# Side-chain replacements in a nanobody against a thioesterase superfamily protein

The target is a thioesterase superfamily protein from Oscillospiraceae, possibly one domain of it: MHMGKSYQVSAKVDEGMLASALGSGDVGVLATPVMLSLMEQAACACVQDCLKEGETTVGAQIDLAHISAVPAGMEITATAEIIKIEGKKVLFKIFCEDREGIVGKGTHLRLIVNRDKFQQRAAAKVK

The starting nanobody, numbered sequentially like the target: DVQLVESGGGLVQPGGSLRLSCAASESLSGFNWMAWYRQGPGEQRELVAVILAYNATLYADSVKGRFTISRDNAKNMVYLLMSNLRPEDTAVYYCNRGGRGPWGQGTQVTVSS

A model of the two together, with the target as the first chain:
């Protein structure tokens, strides 16, 4: 794991990814939560081979600007790049592009945690 | 818990094509990180391609433009279409969830020069 490491994921926007389909608006354009999901997937992929046995990462913070609308049928690419590593904290620059340019950008903080302990603590809330 | 069985490997000439299949014993609809890895002779296992939520994909630089990962959730299948094969693509190919064991037997792809 090192500063500047980056991973990209690409997807073609389909009808199920639209704001109107998710209910996060009524316009037929790429939903902000879907764009963010792709950015998080890129961040997860970026750190996966650097984790110790029993470790995972969880999302802790998002700062995101959705700059441009994308219709169904266009391909988008989400990139996550490590810009700071501080103990168990990994800070990413995140951005998404289509063939015309930047669609969204921001930052994302992930925390390295023990997978089983984190899951057990969360599950205890259902008591 | 899900058993993953790779198939479709074989011997092919440089420039040829193969389609690898990964059959799951149970539904894959609840897990969206499916990947192909490969391990060449004397090499470490390396990531080749990933298919994620929203059919988002990621490819290793060495295979971009030549390989295509896809899935069919109705059949519980993941595929790797390999085109324009090179001798460097010779390896045992593995399908896996999340990139951690247990690993199956894999399927051998041999590109003869």
């Amino acid at each position: 794991m090192h500063m500047g490491k980056s991973y990209q994921v690409s997807a073609k926007v389909d009808e199920g990814m639209l704001a109107s389909a998710l209910g996060s608006g009524d316009v037929g354009v790429l939903a902000t939560p879907v764009m963010l999901s792709l950015m998080e997937q890129a961040a997860c992929a970026c750190v996966q081979d650097c984790l110790k046995e029993g470790e995972t990462t969880v999302g802790a913070q998002i700062d995101l600007a959705h700059i441009s609308a994308v219709p169904a049928g266009m391909e988008i690419t989400a990139t996550a790049e490590i810009i700071k590593i501080e103990g168990k904290k990994v800070l990413f620059k995140i951005f998404c592009e289509d063939r015309e340019g930047i669609v969204g950008k921001g930052t994302h903080l992930r925390l390295i945690v023990n997978r089983d302990k984190f899951q057990q603590r969360a599950a205890a809330k259902v008591k | 818990d899900v058993q993953l069985v790779e198939s479709g490997g074989g011997l092919v000439q440089p420039g040829g094509s193969l389609r690898l299949s990964c059959a799951a014993s149970e539904s894959l609809s609840g897990f969206n990180w499916m990947a192909w890895y490969r391990q060449g002779p004397g090499e470490q296992r390396e990531l080749v391609a990933v298919i994620l939520a929203y059919n988002a994909t990621l490819y290793a630089d060495s295979v971009k433009g030549r390989f295509t990962i896809s899935r069919d959730n109705a059949k519980n299948m993941v595929y790797l279409l390999m085109s324009n094969l090179r001798p460097e693509d010779t390896a045992v190919y593995y399908c896996n969830r999340g990139g951690r064991g247990p690993w199956g037997q894999g399927t051998q792809v041999t590109v003869s020069s």

All structures here, and all judgments of whether binding rises, falls or holds, are computed rather than measured.

1. With A53S+L58I, both in the nanobody's CDR2, the modelled interaction gets weaker. S53 keeps the backbone hydrogen bond that A53 makes to target Q41, and I58, like L58, rests against Y7 and V9 on a target strand. The unchanged partners do not explain the loss. The starting sequence remains the working design.

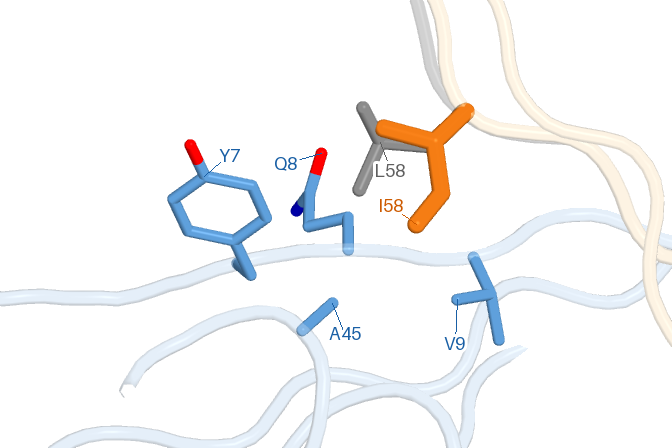
L58I beside target Y7, Q8, V9 and A45, with the old side chain gray, the new one orange and target residues blue. Dashes in these pictures mark polar contacts in a single prediction; only those that persist from model to model count as bonds in the text.

2. L52F+T57Q, also in CDR2, makes the modelled interaction much stronger. F52 lies where leucine did, against target V9 on the strand and Q41 on a helix, and Q57 preserves the main-chain hydrogen bond with target S10. Nearby, binder A56 moves from target V9 to L38, and binder L58 gains target Q8. A flat ring may fill the space between strand and helix better, though either replacement could be responsible. Both enter the working design.

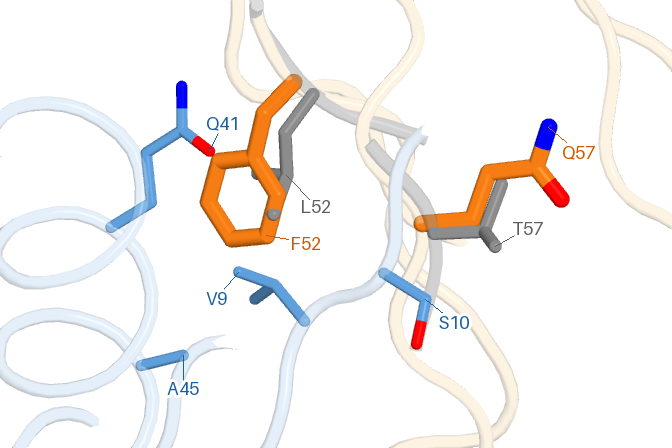
L52F+T57Q with target V9, S10, Q41 and A45.

3. In CDR3, G98L+G99D weakens the modelled interaction. L98 exchanges glycine's backbone hydrogen bond to target Q48 for packing against A45 and Q48, and D99 also touches Q48, where G99 had no stable partner. Binder W33 loses those same target residues, and A53 loses its bond to target Q41. The new side chains seem to compete with W33 for the helix.

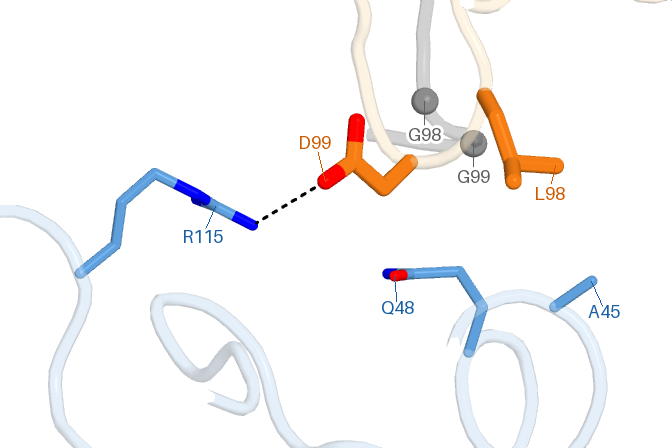
G98L+G99D near target A45, Q48 and R115.

4. F52W+Q57R leaves the modelled interaction much weaker. W52 retains target V9 and Q41 and extends to A45, while R57 keeps the main-chain bond with target S10. However, binder W33 loses target A45, Y54 loses target L38, and A53 loses its bond to target Q41. The larger indole plausibly pushes its neighbours off the helix.

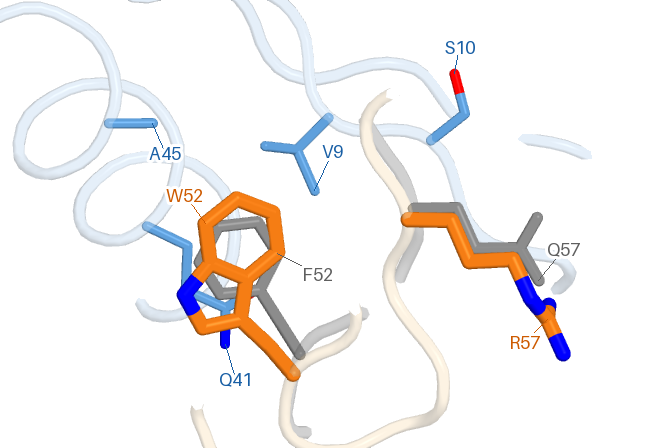
F52W+Q57R with target V9, S10, Q41 and A45.

5. For F52Y+Y54T, the modelled interaction is much weaker, and the nanobody has no reliable placement. In the working design, Y54 covers a hydrophobic patch formed by target M17, V34 and L38. Threonine is probably too short to do the same, and tyrosine at 52 would bring a hydroxyl that may lack a partner.

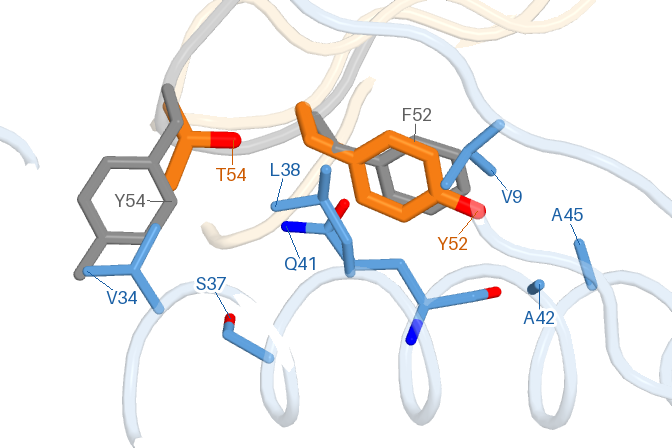
F52Y+Y54T laid onto the earlier pose, near target V9, V34, L38 and Q41.

6. A56L+R100N weakens the modelled interaction sharply and leaves the binding position uncertain. Before the change, binder A56 touches target L38 and binder R100 sits near the similarly charged target R115. Removing that charge looks helpful on paper, but leucine may need more room than position 56 offers. The two effects cannot be separated.

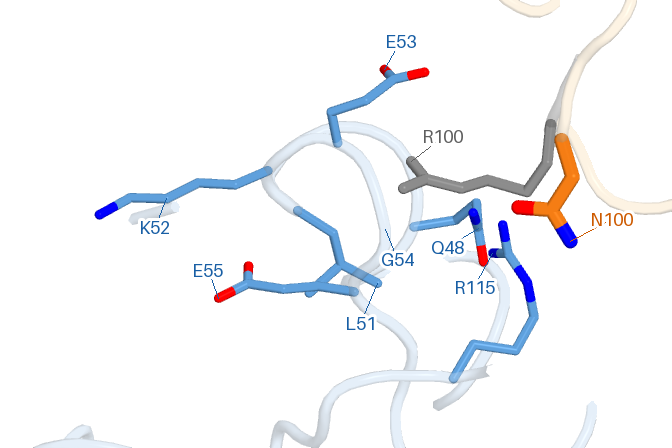
R100N laid onto the earlier pose, near target Q48, E53, E55 and R115.

7. F52M+Q57T gives a weaker modelled interaction. M52 still meets target V9 and Q41, and the restored threonine still bonds through its main chain to target S10, but binder A56 loses target L38. Flexible methionine may support the loop less well than a ring, although giving up Q57 could also matter.

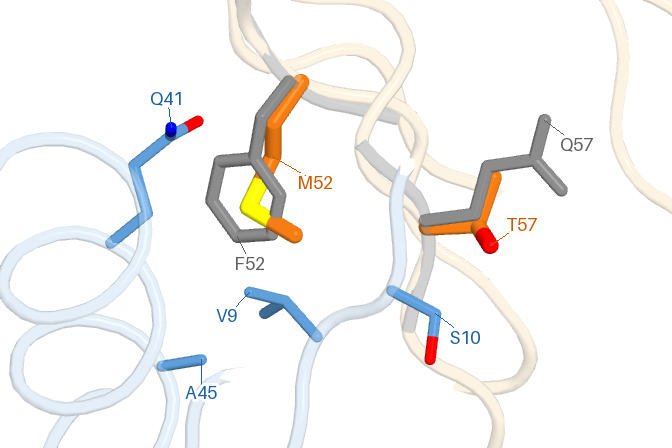
F52M+Q57T with target V9, S10, Q41 and A45.

8. With A56K+Q57T, the modelled interaction becomes much weaker, and no dependable complex emerges. Threonine at 57 supported the bond with target S10 in earlier designs, so suspicion falls on lysine. It would put a long, charged chain where a methyl group meets the nonpolar target L38.

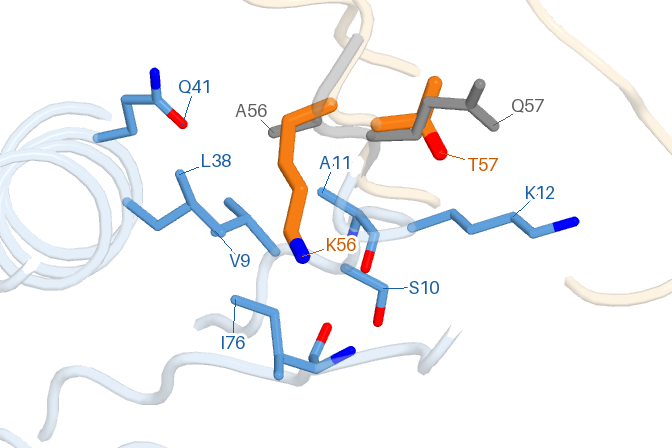
A56K+Q57T laid onto the earlier pose, near target V9, S10, K12 and L38.

9. F52Y+Y54F, which moves a hydroxyl from one CDR2 ring to the other, greatly weakens the modelled interaction. Y52 keeps target V9 and Q41, and F54 keeps target M17, V34 and L38 while adding S37. Yet binder W33 comes away from target C44, A45 and Q48. Even a conservative exchange can apparently unseat a different loop.

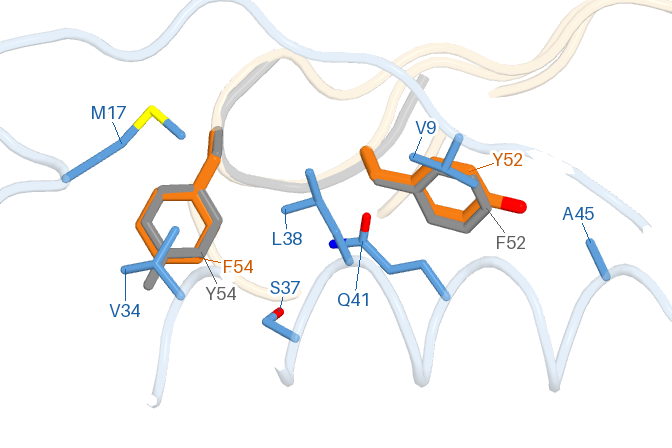
F52Y+Y54F with target V9, M17, V34, L38 and Q41.

10. L28I+G98P strengthens the modelled interaction. Position 28, in CDR1, has no lasting target contact with either side chain. In CDR3, P98 packs against target Q48 in place of glycine's hydrogen bond. Binder G99 gains a backbone bond to target R115 and Y54 gains target S37, though W33 loses target A45. Proline may steady the loop with less bulk than the earlier leucine, but its share is not isolated. The working design takes both replacements.

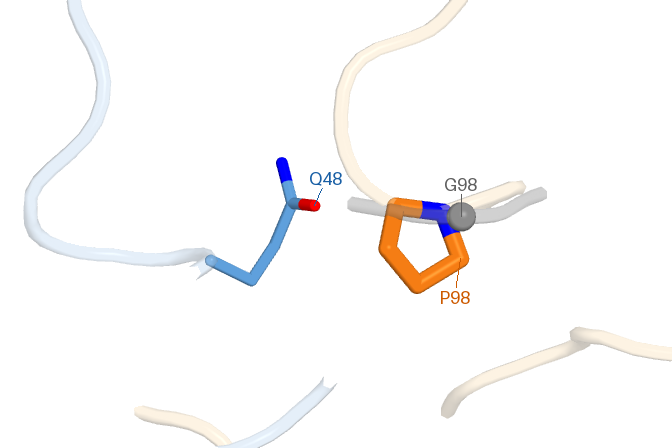
G98P beside target Q48.

11. After F52Q+Q57L, the modelled interaction is far weaker and the nanobody cannot be placed with confidence. Glutamine would substitute a flexible, polar group for the ring against target V9 and Q41, probably a poor match for valine. Leucine could in principle keep the main-chain bond with target S10, so position 52 is the likelier cause.

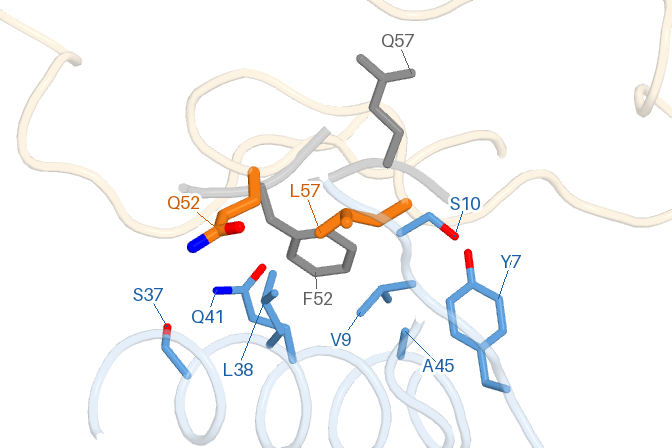
F52Q+Q57L with target V9, S10, Q41 and A45.

12. W33M+Y54N, spanning CDR1 and CDR2, yields a weaker modelled interaction. M33 touches only target A45, where tryptophan covered C44 and Q48. N54 hydrogen-bonds to target Q41 but abandons M17, V34, S37 and L38. Binder A53, A56 and P98 also lose contacts. Framework residues Y37 and L47 newly reach target D49 and Y7, respectively, which seems insufficient to make up for two aromatic surfaces.

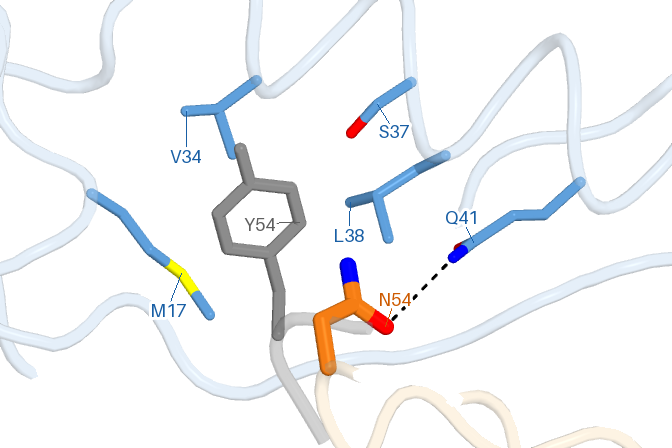
Y54N with target M17, V34, S37, L38 and Q41.

13. The modelled interaction with N55R+L58M is much weaker. In CDR2, N55 only grazes target S10 and A11, whereas R55 forms a salt bridge with target D14. M58 keeps target Y7 but loses V9, while binder W33 and F52 gain target A45. An exposed salt bridge often contributes little, and it may not repay the poorer packing along the strand.

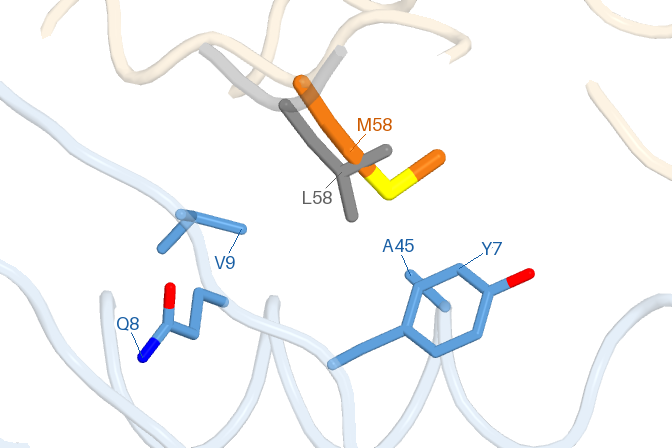
L58M with target Y7, Q8, V9 and A45.

14. A56P+L58H makes the modelled interaction much weaker, with no trustworthy pose. Proline would constrain the backbone just before the bond between binder Q57 and target S10. Histidine would bring a polar ring to the spot where leucine covers target Y7 and V9. Either could disturb the pairing with the strand.

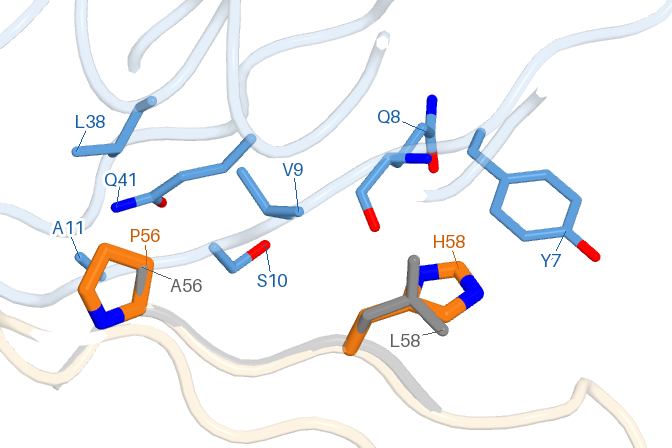
A56P+L58H laid onto the earlier pose, near target Y7, V9, S10 and L38.

15. Q57N+R100E weakens the modelled interaction considerably. N57 keeps the main-chain bond with target S10, and E100 forms a salt bridge with target R115, against which R100 had packed despite their like charges. Binder W33 regains target A45, but G99 loses its bond to target R115 and Y54 loses target S37 and L38. These losses may outweigh the new charge pair.

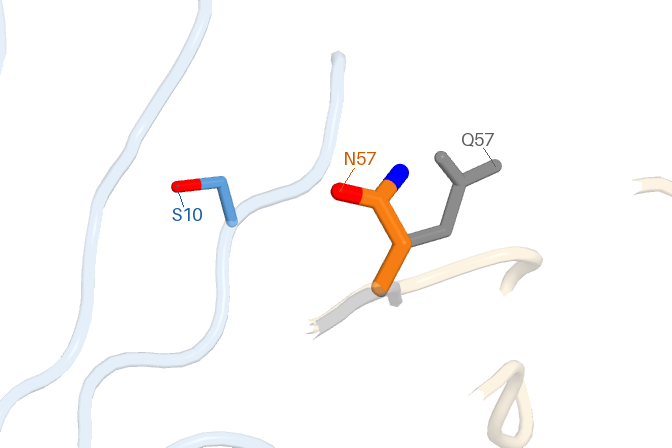
Q57N beside target S10.

16. With F52A+G99W, the modelled interaction is much weaker and the docking is unresolved. Alanine removes the ring that meets target V9 and Q41, presumably leaving a gap. Tryptophan adds great bulk where glycine approaches target R115 through its backbone, and might distort CDR3.

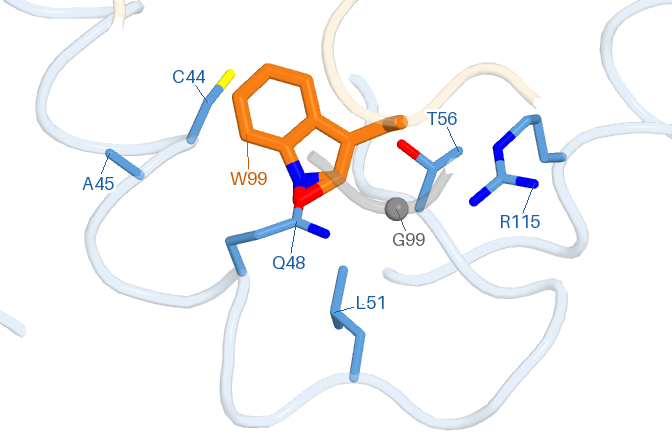
G99W near target C44, A45, Q48 and R115.

17. N32G+A53T makes the modelled interaction stronger. Neither residue at CDR1 position 32 contacts the target consistently. T53 keeps the backbone bond to target Q41 and adds another hydrogen bond to it, something serine did not do in the first variant. Binder W33 recovers target A45, while Y54 loses target S37. Threonine's branch may orient its hydroxyl, and glycine may help W33 settle, but neither is tested alone. Both join the working design.

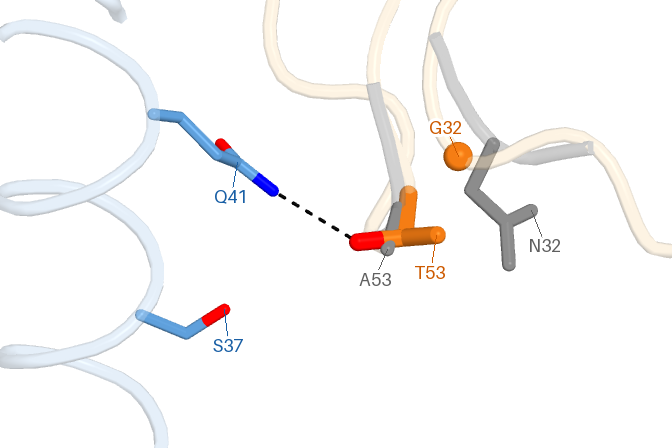
N32G+A53T with target S37 and Q41.

18. F52Y+L58I produces a much weaker modelled interaction, without a settled binding position. The outgoing F52 meets target V9 and Q41, and L58 lies along target Y7, Q8 and V9. Both replacements have appeared in weaker variants before, suggesting that this surface is sensitive to an added hydroxyl, a shifted branch or both.

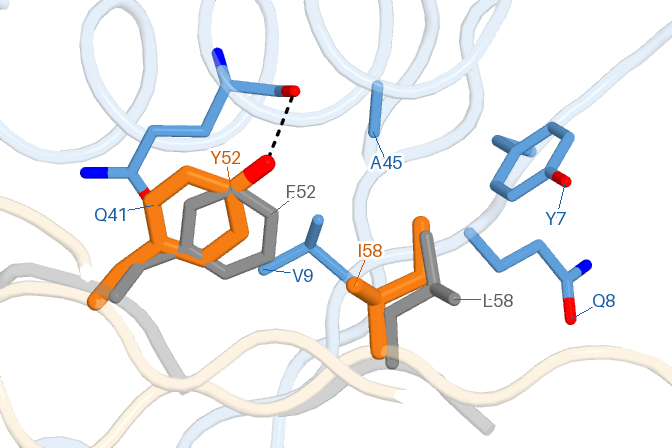
F52Y+L58I with target Y7, Q8, V9 and Q41.

19. Under F52W+L58W, the modelled interaction gets much weaker. The nanobody shifts: W52 leaves target V9 and covers Q41, C44 and A45, while W58 leaves the strand for target Q48 and D49. Binder Y54 and A56 pick up target S37 and V9, respectively, but W33 loses its helix contacts. Two indoles appear too large for the original arrangement.

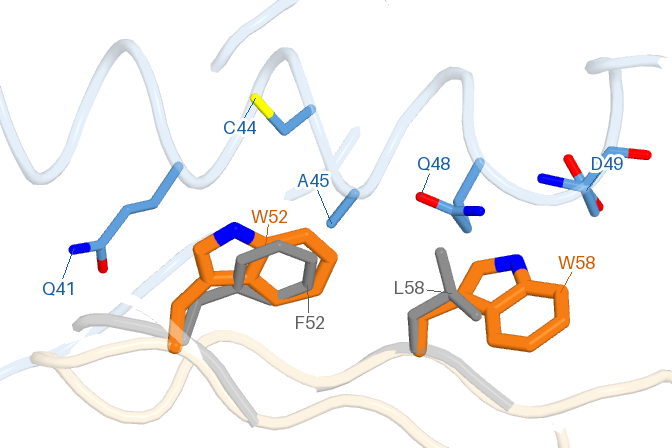
F52W+L58W with target Q41, C44, A45, Q48 and D49, the old binder laid onto the new pose.

The best design is variant 17, which carries L28I+N32G+L52F+A53T+T57Q+G98P. Its modelled interaction is much stronger than that of the starting nanobody, and its interface is predicted with confidence.

Its sequence is: DVQLVESGGGLVQPGGSLRLSCAASESISGFGWMAWYRQGPGEQRELVAVIFTYNAQLYADSVKGRFTISRDNAKNMVYLLMSNLRPEDTAVYYCNRPGRGPWGQGTQVTVSS

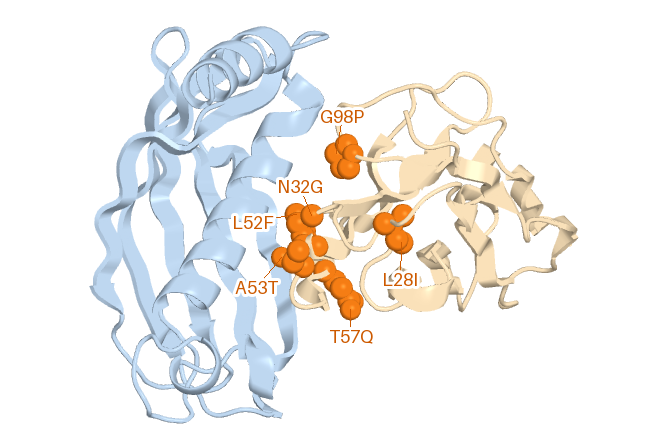
The final complex, with the target pale blue, the binder pale orange and side chains that differ from the start as orange spheres.

Because replacements come in pairs, the preferences at single positions are inferences. The predictions favor three aromatic anchors on the binder: W33 against target C44, A45 and Q48, F52 between target V9 and Q41, and Y54 over target M17, V34 and L38. Around them, they favor threonine at 53 to hydrogen-bond with target Q41, glutamine at 57 with its main chain paired to target S10, and leucine at 58 along target Y7, Q8 and V9. In CDR3, compact P98 suits target Q48, and R100 is worth keeping despite its proximity to target R115.

The predictions argue against larger, smaller or more polar substitutes for binder F52, against removing the rings at 33 and 54, against exchanging L58, and against enlarging A56 or G99. They also caution against gaining a salt bridge at the expense of packing. Above all, they favor closely fitted side chains that let CDR2 hold the target's strand while W33 stays on the neighbouring helix.